Minibinder variants against a Rhizobium PLAT/LH2 domain-containing protein

The target is a PLAT/LH2 domain-containing protein from Rhizobium.

Target sequence: MKKHVLALMAVLAIYAHIAKMTPAFAADAACSSIRAMVDKFNATPRIRVVGTDYLGTTHFTTLYVDTKQWWHNDSGPWHIKPRQYSKPSNIESCEHLGSETIDGVQTEIWSYHHLSYQQVDNFKSWISVDTGLPIKSHFKWVRPKDFVEGDVTYTYGPDIKDPV

Starting binder sequence: MSMEEELEEILEVVSEFADNDPSDDDYVEVFEPVFGVLHNAAKSGSREAKQLFGEVPQFYSHLEQKDAFKAMRVLIREALREIRERKR

Folding the sequences together gives this model.
Amino acid sequence: MKKHVLALMAVLAIYAHIAKMTPAFAADAACSSIRAMVDKFNATPRIRVVGTDYLGTTHFTTLYVDTKQWWHNDSGPWHIKPRQYSKPSNIESCEHLGSETIDGVQTEIWSYHHLSYQQVDNFKSWISVDTGLPIKSHFKWVRPKDFVEGDVTYTYGPDIKDPV
Amino acid sequence: MSMEEELEEILEVVSEFADNDPSDDDYVEVFEPVFGVLHNAAKSGSREAKQLFGEVPQFYSHLEQKDAFKAMRVLIREALREIRERKR
Repeated sequence: MKKHVLALMAVLAIYAHIAKMTPAFAADAACSSIRAMVDKFNATPRIRVVGTDYLGTTHFTTLYVDTKQWWHNDSGPWHIKPRQYSKPSNIESCEHLGSETIDGVQTEIWSYHHLSYQQVDNFKSWISVDTGLPIKSHFKWVRPKDFVEGDVTYTYGPDIKDPV
Repeated sequence: MSMEEELEEILEVVSEFADNDPSDDDYVEVFEPVFGVLHNAAKSGSREAKQLFGEVPQFYSHLEQKDAFKAMRVLIREALREIRERKR
């Protein structure tokens, strides 16, 4: 007859219940690779981001030219503002999804959230192993709401200049 | 309700916030219903709604709150002008 076994099982059940109720929050530790990518993106002077929305009716472009940020829908006028830099601390919920070679470029695929005061986006990004920069992403708005979803591609280099 | 009447209602709300300093909560609470109206009208084939749904999210994403509301006001006024011109 093993009365100590019953007491041990009850103690283990209590500990398992407590551990289940107080999960350690360490999700941000998984984001170190994406936060490093954000730092590199911010330090990259010439970037072209070209995208479409999921309705397939809107094509848009953002250009980063040093400290300037240009944007437009393809048929519309160009707009300009000071370049807005992403804070690495605004990256959350990172998950490595796998790897893929796209047109000879080896990539690692990641999912993550990008947070700002007015907007939360879910991104799935293909990040070049060679450069540490994304070559394409799928984005979906989480806040305000998931009405806006689409795809973007990224190109880099000194031939990216002011469009006007 | 017609697209013109819906845009007039949206314009009234947007104009109130374009003239003030909206909070982050105002930004989300005002823009989410606007995106819903434009999204549904665009799916139903409205030309003006398709154009606005392509433009308004870009302004929302690129501009600070007060400037985004001012830009959206301009875009809605232009859309209303086009609708009214076509009625002649």

All structures and outcomes here are computed from models of the binding interface, not measured.

Round 1 makes E55A and L63E in the starting binder, the first reference. The call: predicted binding is far down. Binder Glu55, in helix 3, only grazes target Asn73, while Leu63, in the following loop, rests against target Trp71. The variant cannot be placed reliably on the target. Trading leucine for a charge beside an aromatic ring seems the likelier cause, but this round does not separate the mutations.

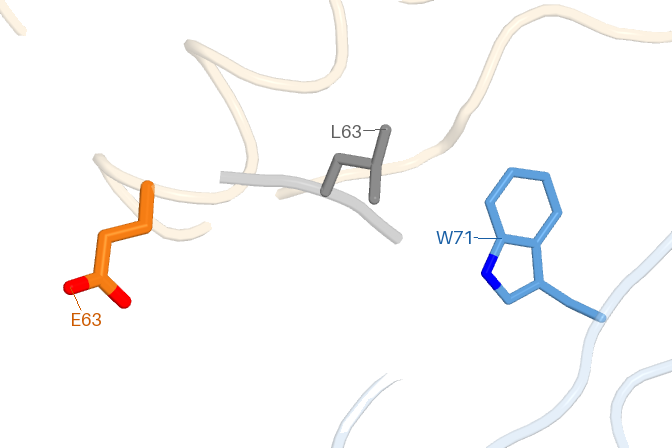
L63E laid onto the reference pose, with the old side chain gray, the new one orange and target Trp71 blue. The close-ups each come from a single predicted structure, whose polar contacts are dashed; a bond that most other predictions lack is treated as absent in the text.

Round 2, H62E versus the reference: predicted far worse. Binder His62, at the end of helix 3, hydrogen-bonds to target Gln69, lies against Trp71 and makes a backbone hydrogen bond to Lys81. Glutamate yields no dependable pose. It can accept hydrogen bonds, but probably cannot replace the ring against the tryptophan.

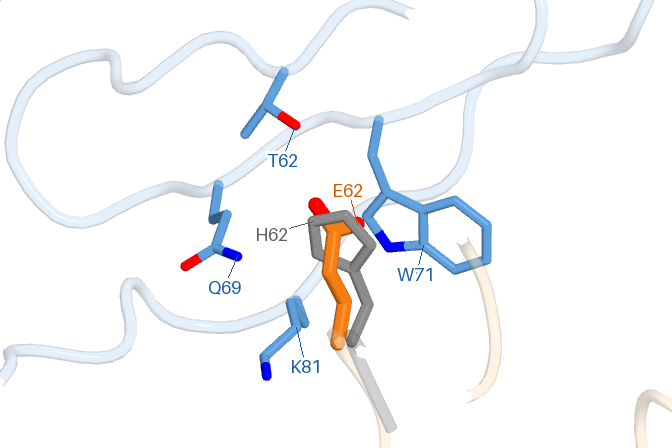
H62E laid onto the reference pose, with target Thr62, Gln69, Trp71 and Lys81.

If round 3 makes E32M, predicted binding drops sharply. Binder Glu32, in helix 2, sits against Pro144 and Lys145 in a target loop, and with methionine the binding mode is uncertain. A negative charge near that lysine may matter, although the reference shows only packing there.

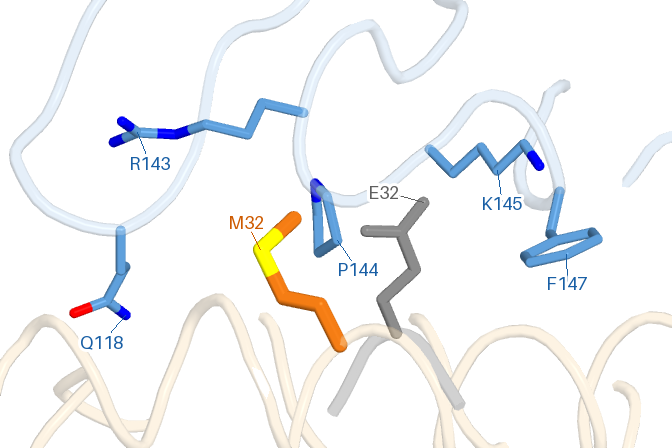
E32M overlaid on the reference pose, near target Arg143, Pro144, Lys145 and Phe147.

Round 4 pairs D24F with H62V, and the call is a large fall in predicted binding. Binder Asp24, in helix 2, touches target Tyr117 in the reference. Valine at binder position 62 has neither a ring for target Trp71 nor a polar group for Gln69. That could explain the fall, but with no trustworthy pose and two changes, the cause stays open.

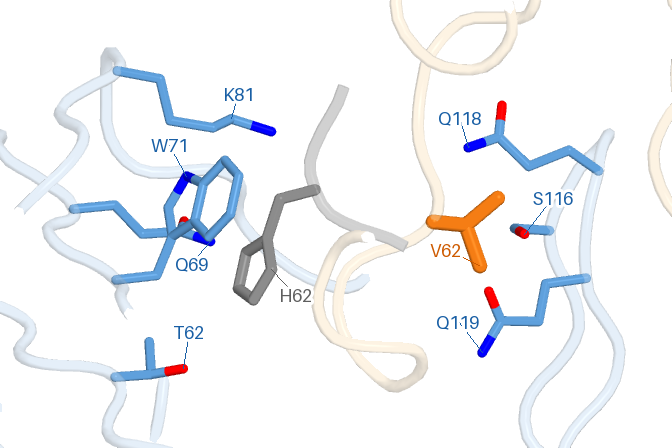
H62V overlaid on the reference pose, with target residues including Thr62, Gln69, Trp71 and Lys81.

Round 5, D24R and F35N against the reference: computed to be much worse. Binder Phe35, in helix 2, nestles among target Trp141, Pro144 and Phe147, a hydrophobic patch that a small polar asparagine should suit poorly. Arginine also reverses the binder's charge beside target Tyr117. The complex is too uncertain to show how each contributes.

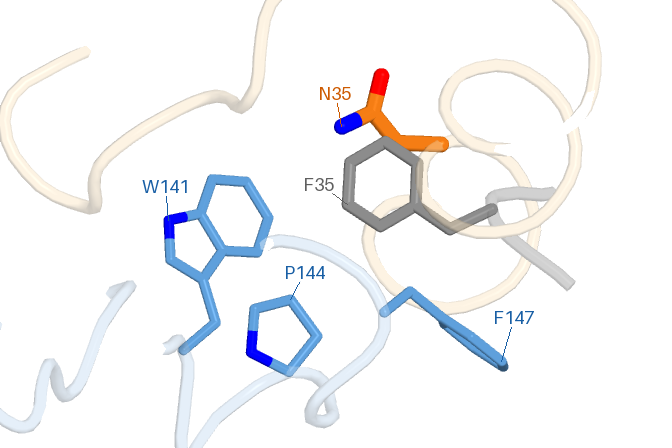
F35N laid onto the reference pose, with target Trp141, Pro144 and Phe147.

With V28D and L63W in round 6, predicted binding goes down. Binder Val28, in helix 2, contacts target Arg143, and binder Leu63 contacts target Trp71. An aspartate near arginine and a tryptophan near tryptophan look complementary on paper, yet no reliable pose emerges to support either pairing.

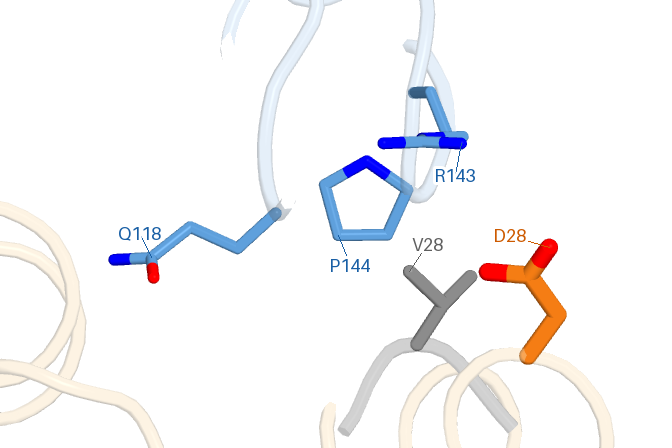
V28D overlaid on the reference pose, with target Gln118, Arg143 and Pro144.

For E55Q and H62D in round 7, the call is that modelled binding is far down. The first is a mild change at a binder position that hardly reaches target Asn73. The second puts a short acid where histidine meets target Gln69 and Trp71. The placement is again uncertain, and the resemblance to round 2 suggests, without proving, that losing the histidine is responsible.

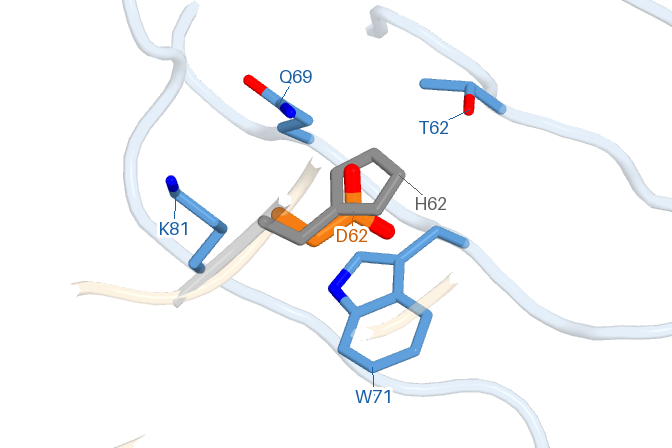
H62D laid onto the reference pose, with target Thr62, Gln69, Trp71 and Lys81.

Round 8, F53T and H62R versus the reference: predicted far worse. Binder Phe53, in helix 3, lies against target Leu55 and Phe147, and threonine offers much less nonpolar surface. Arginine can donate hydrogen bonds but is longer and more flexible than histidine. Either change could account for the lack of a settled pose.

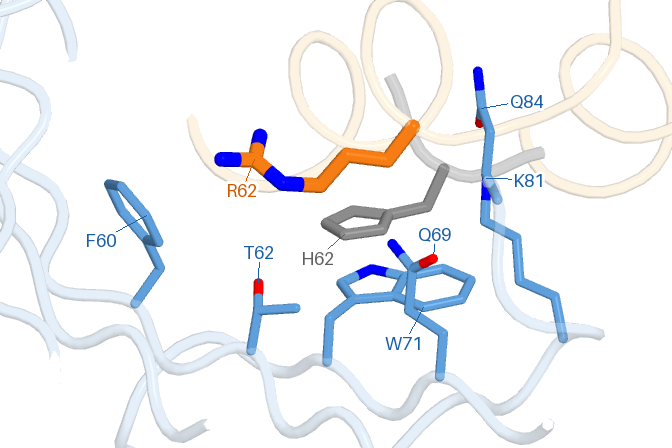
H62R with target Phe60, Thr62, Gln69, Trp71, Lys81 and Gln84.

If round 9 makes L63A alone, expected binding falls steeply. Alanine removes most of the side chain that meets target Trp71, and the binder no longer has a clear placement. Since no charge is introduced, the leucine's hydrophobic contact itself appears important. The starting binder is still the reference.

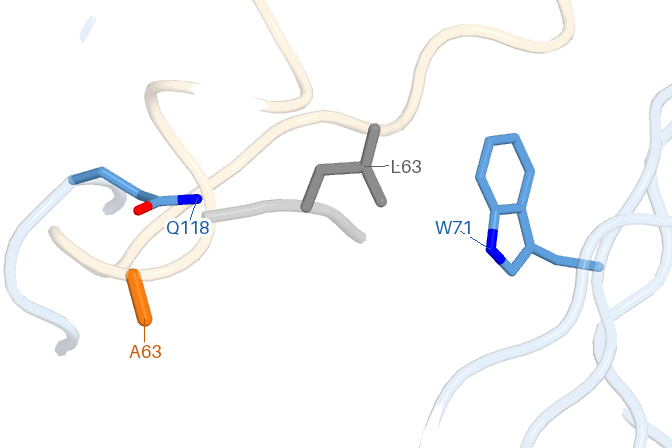
L63A overlaid on the reference pose, with target Trp71 and Gln118.

The call for F59Y in round 10: predicted binding is up. Binder Phe59, in helix 3, rests on Trp71 and His79 in the target's strands. Tyrosine keeps both contacts and adds a hydrogen bond to His79, the likely source of the gain. Nearby, target Asn73 loses its hydrogen bond to the backbone of binder Gly54 and meets binder Gln58. F59Y is carried forward.

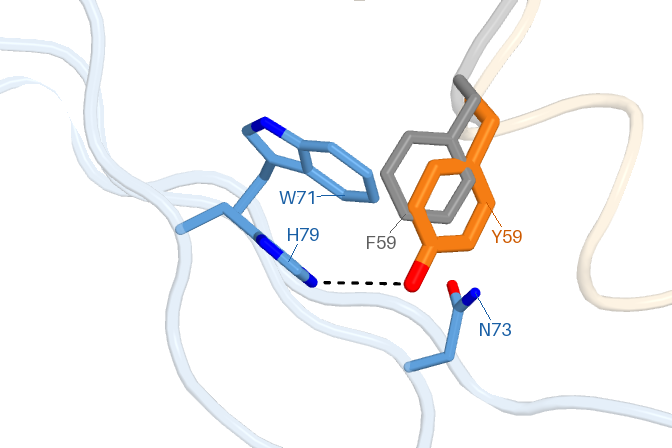
F59Y with target Trp71, Asn73 and His79.

Round 11, P57A against the new reference: predicted better. Binder Pro57 touches target Trp141 and Val148, whereas alanine touches only Trp141. Proline lacks a backbone NH and tends to strain helices, so alanine may let helix 3 sit more comfortably. Binder His39 and Ala42 now reach target Leu55, and binder Glu32 reaches target Phe147. Binder Val28 and Phe35 leave target Pro144, and binder Glu55 eases off target Asn73. P57A joins the reference.

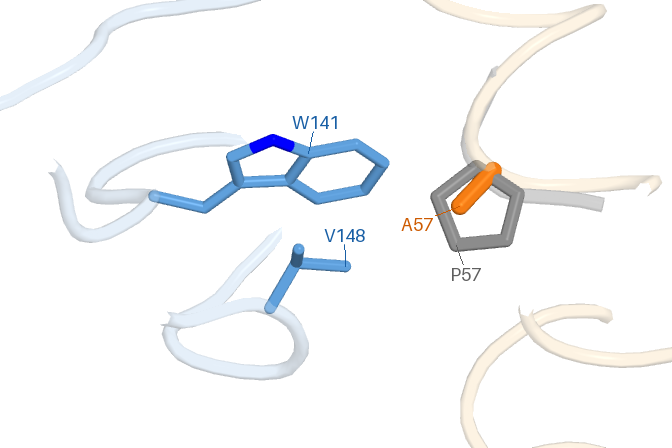
P57A with target Trp141 and Val148.

With G54H and E64S in round 12, predicted binding drops a long way. Binder Gly54, in helix 3, skims target Asp53, Gly56, Thr58 and Asn73, while binder loop residue Glu64 just brushes target Lys81. There may be no room for a histidine where glycine sits, but the variant gives no dependable pose, and the serine may share the blame.

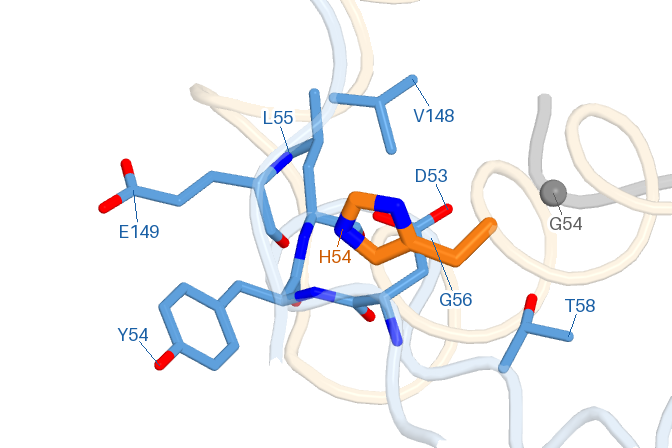
G54H laid onto the reference pose, with target residues including Asp53, Leu55, Gly56 and Thr58.

Round 13 tries E55Y, and the call is that computed binding is down. Binder Glu55 only grazes target Asn73, and tyrosine does the same while also brushing target Pro77. The ring finds no substantial packing, and these faint contacts do not explain the decline.

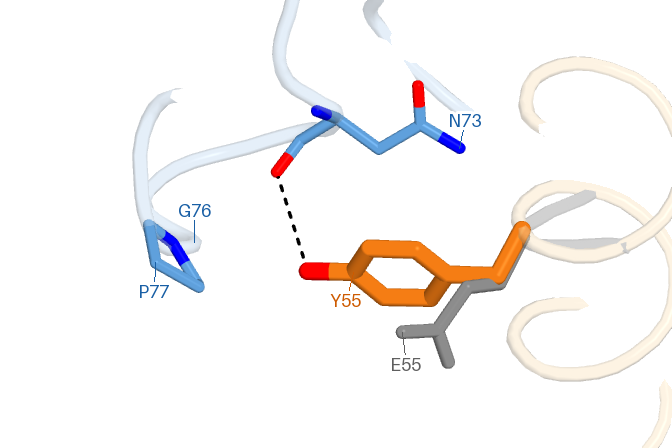
E55Y with target Asn73, Gly76 and Pro77.

Round 14, A57I versus the reference: predicted worse. Isoleucine keeps target Trp141 and regains Val148. Other contacts appear too, including a hydrogen bond from binder His39 to target Tyr54, but those gained with target Leu55 and Phe147 in round 11 disappear. Alanine outranks both proline and isoleucine, suggesting that a small, helix-friendly residue seats the neighbouring helix better. Binder Ala57 stays.

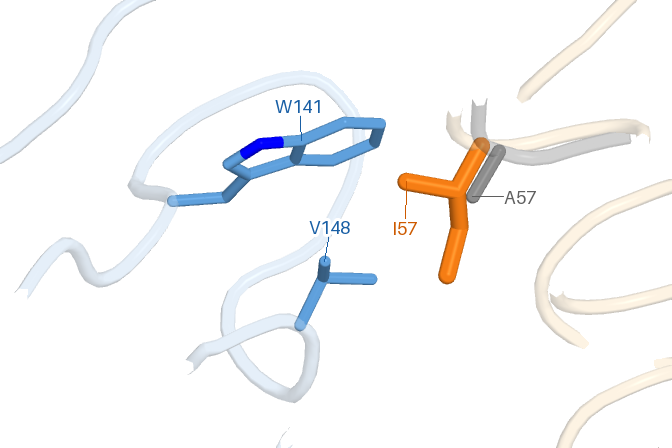
A57I with target Trp141 and Val148.

If round 15 makes H62S, modelled binding falls sharply. Serine still touches target Trp71 and keeps the backbone hydrogen bond to Lys81, but loses the histidine's hydrogen bonds to target Thr62 and Gln69 and its packing on Thr62. The binder shifts, pulling its Ala42 and Lys43 off target Leu55 and its Lys50 off target Gly56. The histidine seems to help position even distant parts of the interface.

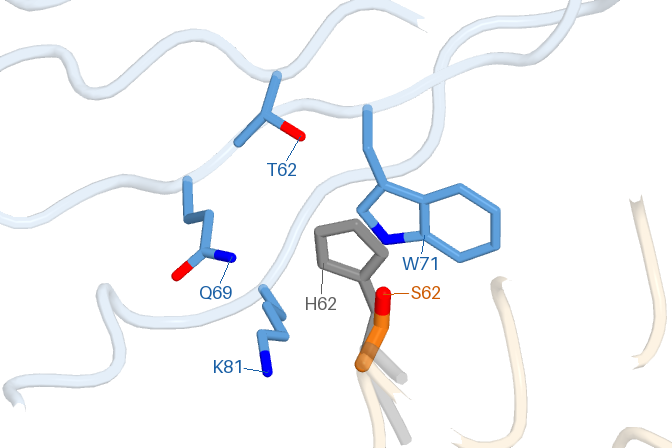
H62S with target Thr62, Gln69, Trp71 and Lys81.

The call for V30A and F35M in round 16: predicted binding is up. Binder position 30, in helix 2, has no consistent target contact before or after. Methionine, flexible and nonpolar, keeps the phenylalanine's contacts with target Trp141 and Phe147. Binder Phe31 gains target Trp141 and Pro144, and binder Phe53 gains target Gly56, while binder Asp24 and Tyr27 release target Tyr117 and Gln118, respectively. Neither mutation can be credited alone, and both enter the reference.

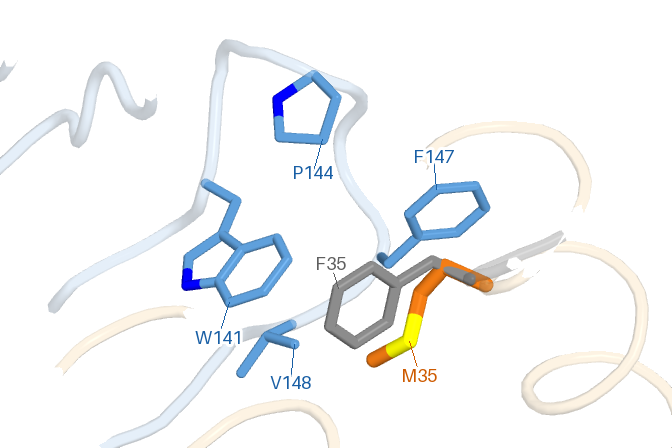
F35M with target Trp141, Pro144, Phe147 and Val148.

Round 17, E32G and E64D against the reference: computed to be far worse. Binder Glu32 lies along target Lys145 and Phe147, whereas glycine scarcely reaches that loop and may loosen helix 2. Binder Glu64 now rests on target Tyr117, which the shorter aspartate only skims. Other binder residues pick up target Tyr117 and Gln118, but binder Met35 loses target Trp141, and binder Ala42 and Lys43 lose target Leu55. The result fits round 3, though the two mutations are not separated.

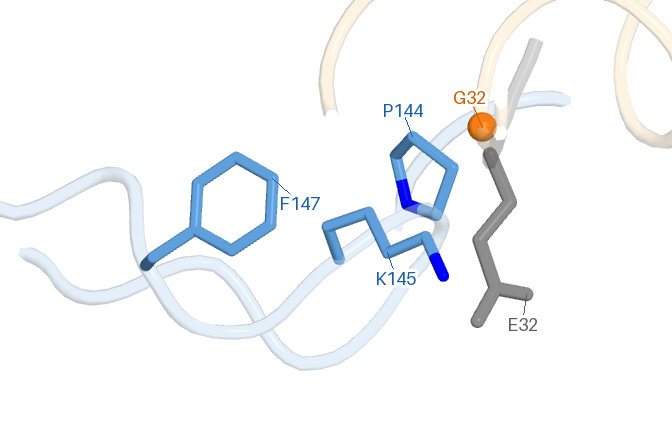
E32G with target Pro144, Lys145 and Phe147.

With P22Y and M35F in round 18, predicted binding goes up. Binder position 22, in a loop, makes no lasting target contact as either residue. The restored Phe35 keeps target Trp141 and Phe147 and adds Val148, so the ring may fill this patch more fully, although an indirect effect of the tyrosine is also possible. Both mutations are kept.

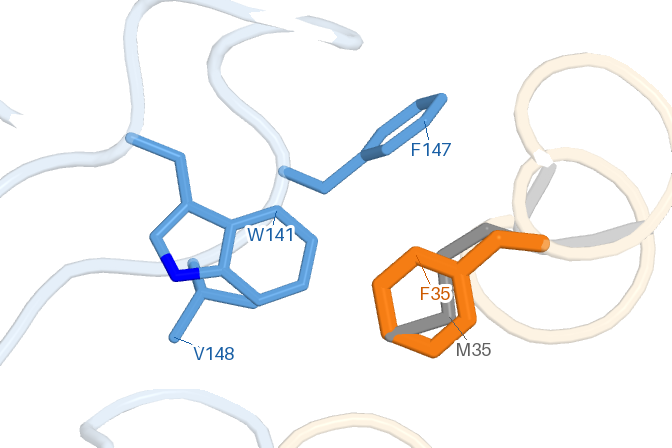
M35F with target Trp141, Phe147 and Val148.

The round 18 design is the best overall, predicted to be far better than the start and to form a confidently modelled interface. It carries P22Y, V30A, P57A and F59Y, with position 35 back at phenylalanine.

Final binder sequence: MSMEEELEEILEVVSEFADNDYSDDDYVEAFEPVFGVLHNAAKSGSREAKQLFGEVAQYYSHLEQKDAFKAMRVLIREALREIRERKR

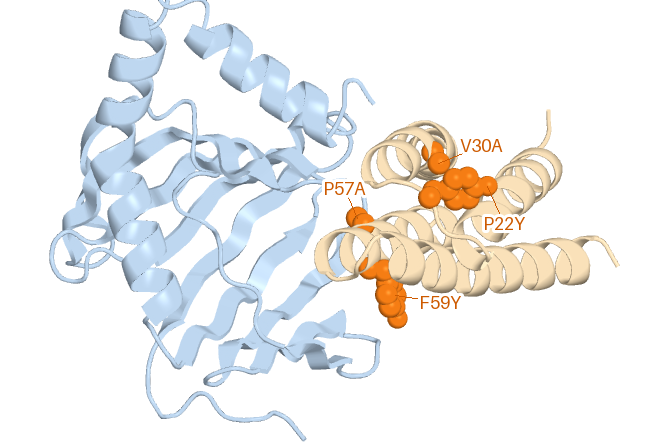
The whole final complex, with the target pale blue, the binder pale orange and side chains that differ from the start as orange spheres.

The predictions favor a binder that covers the surfaces around two target tryptophans. At target Trp71, they favor binder Tyr59, whose ring packs while it hydrogen-bonds to target His79, along with leucine at 63 and histidine at 62. Every variant lacking that histidine ranks far lower, including the single changes to glutamate and serine. Between them, binder Tyr60 and Ser61 hydrogen-bond to target Gln118 and Gln119, though neither position is varied.

Around target Trp141, Phe147 and Leu55, the predictions favor large nonpolar side chains, supplied by binder Phe31, Phe35 and Phe53, with methionine also workable at 35. They prefer a small alanine at binder position 57 and glutamate at 32, beside target Lys145. Binder Tyr22 and Ala30 accompany gains, but their own effects are unknown. The changes to avoid are replacing binder His62 or Glu32, trimming Leu63, and placing proline or isoleucine at 57 or tyrosine at 55. On the weaker evidence of paired mutations, the predictions also disfavor polar residues at binder positions 35 and 53 and bulk at 54.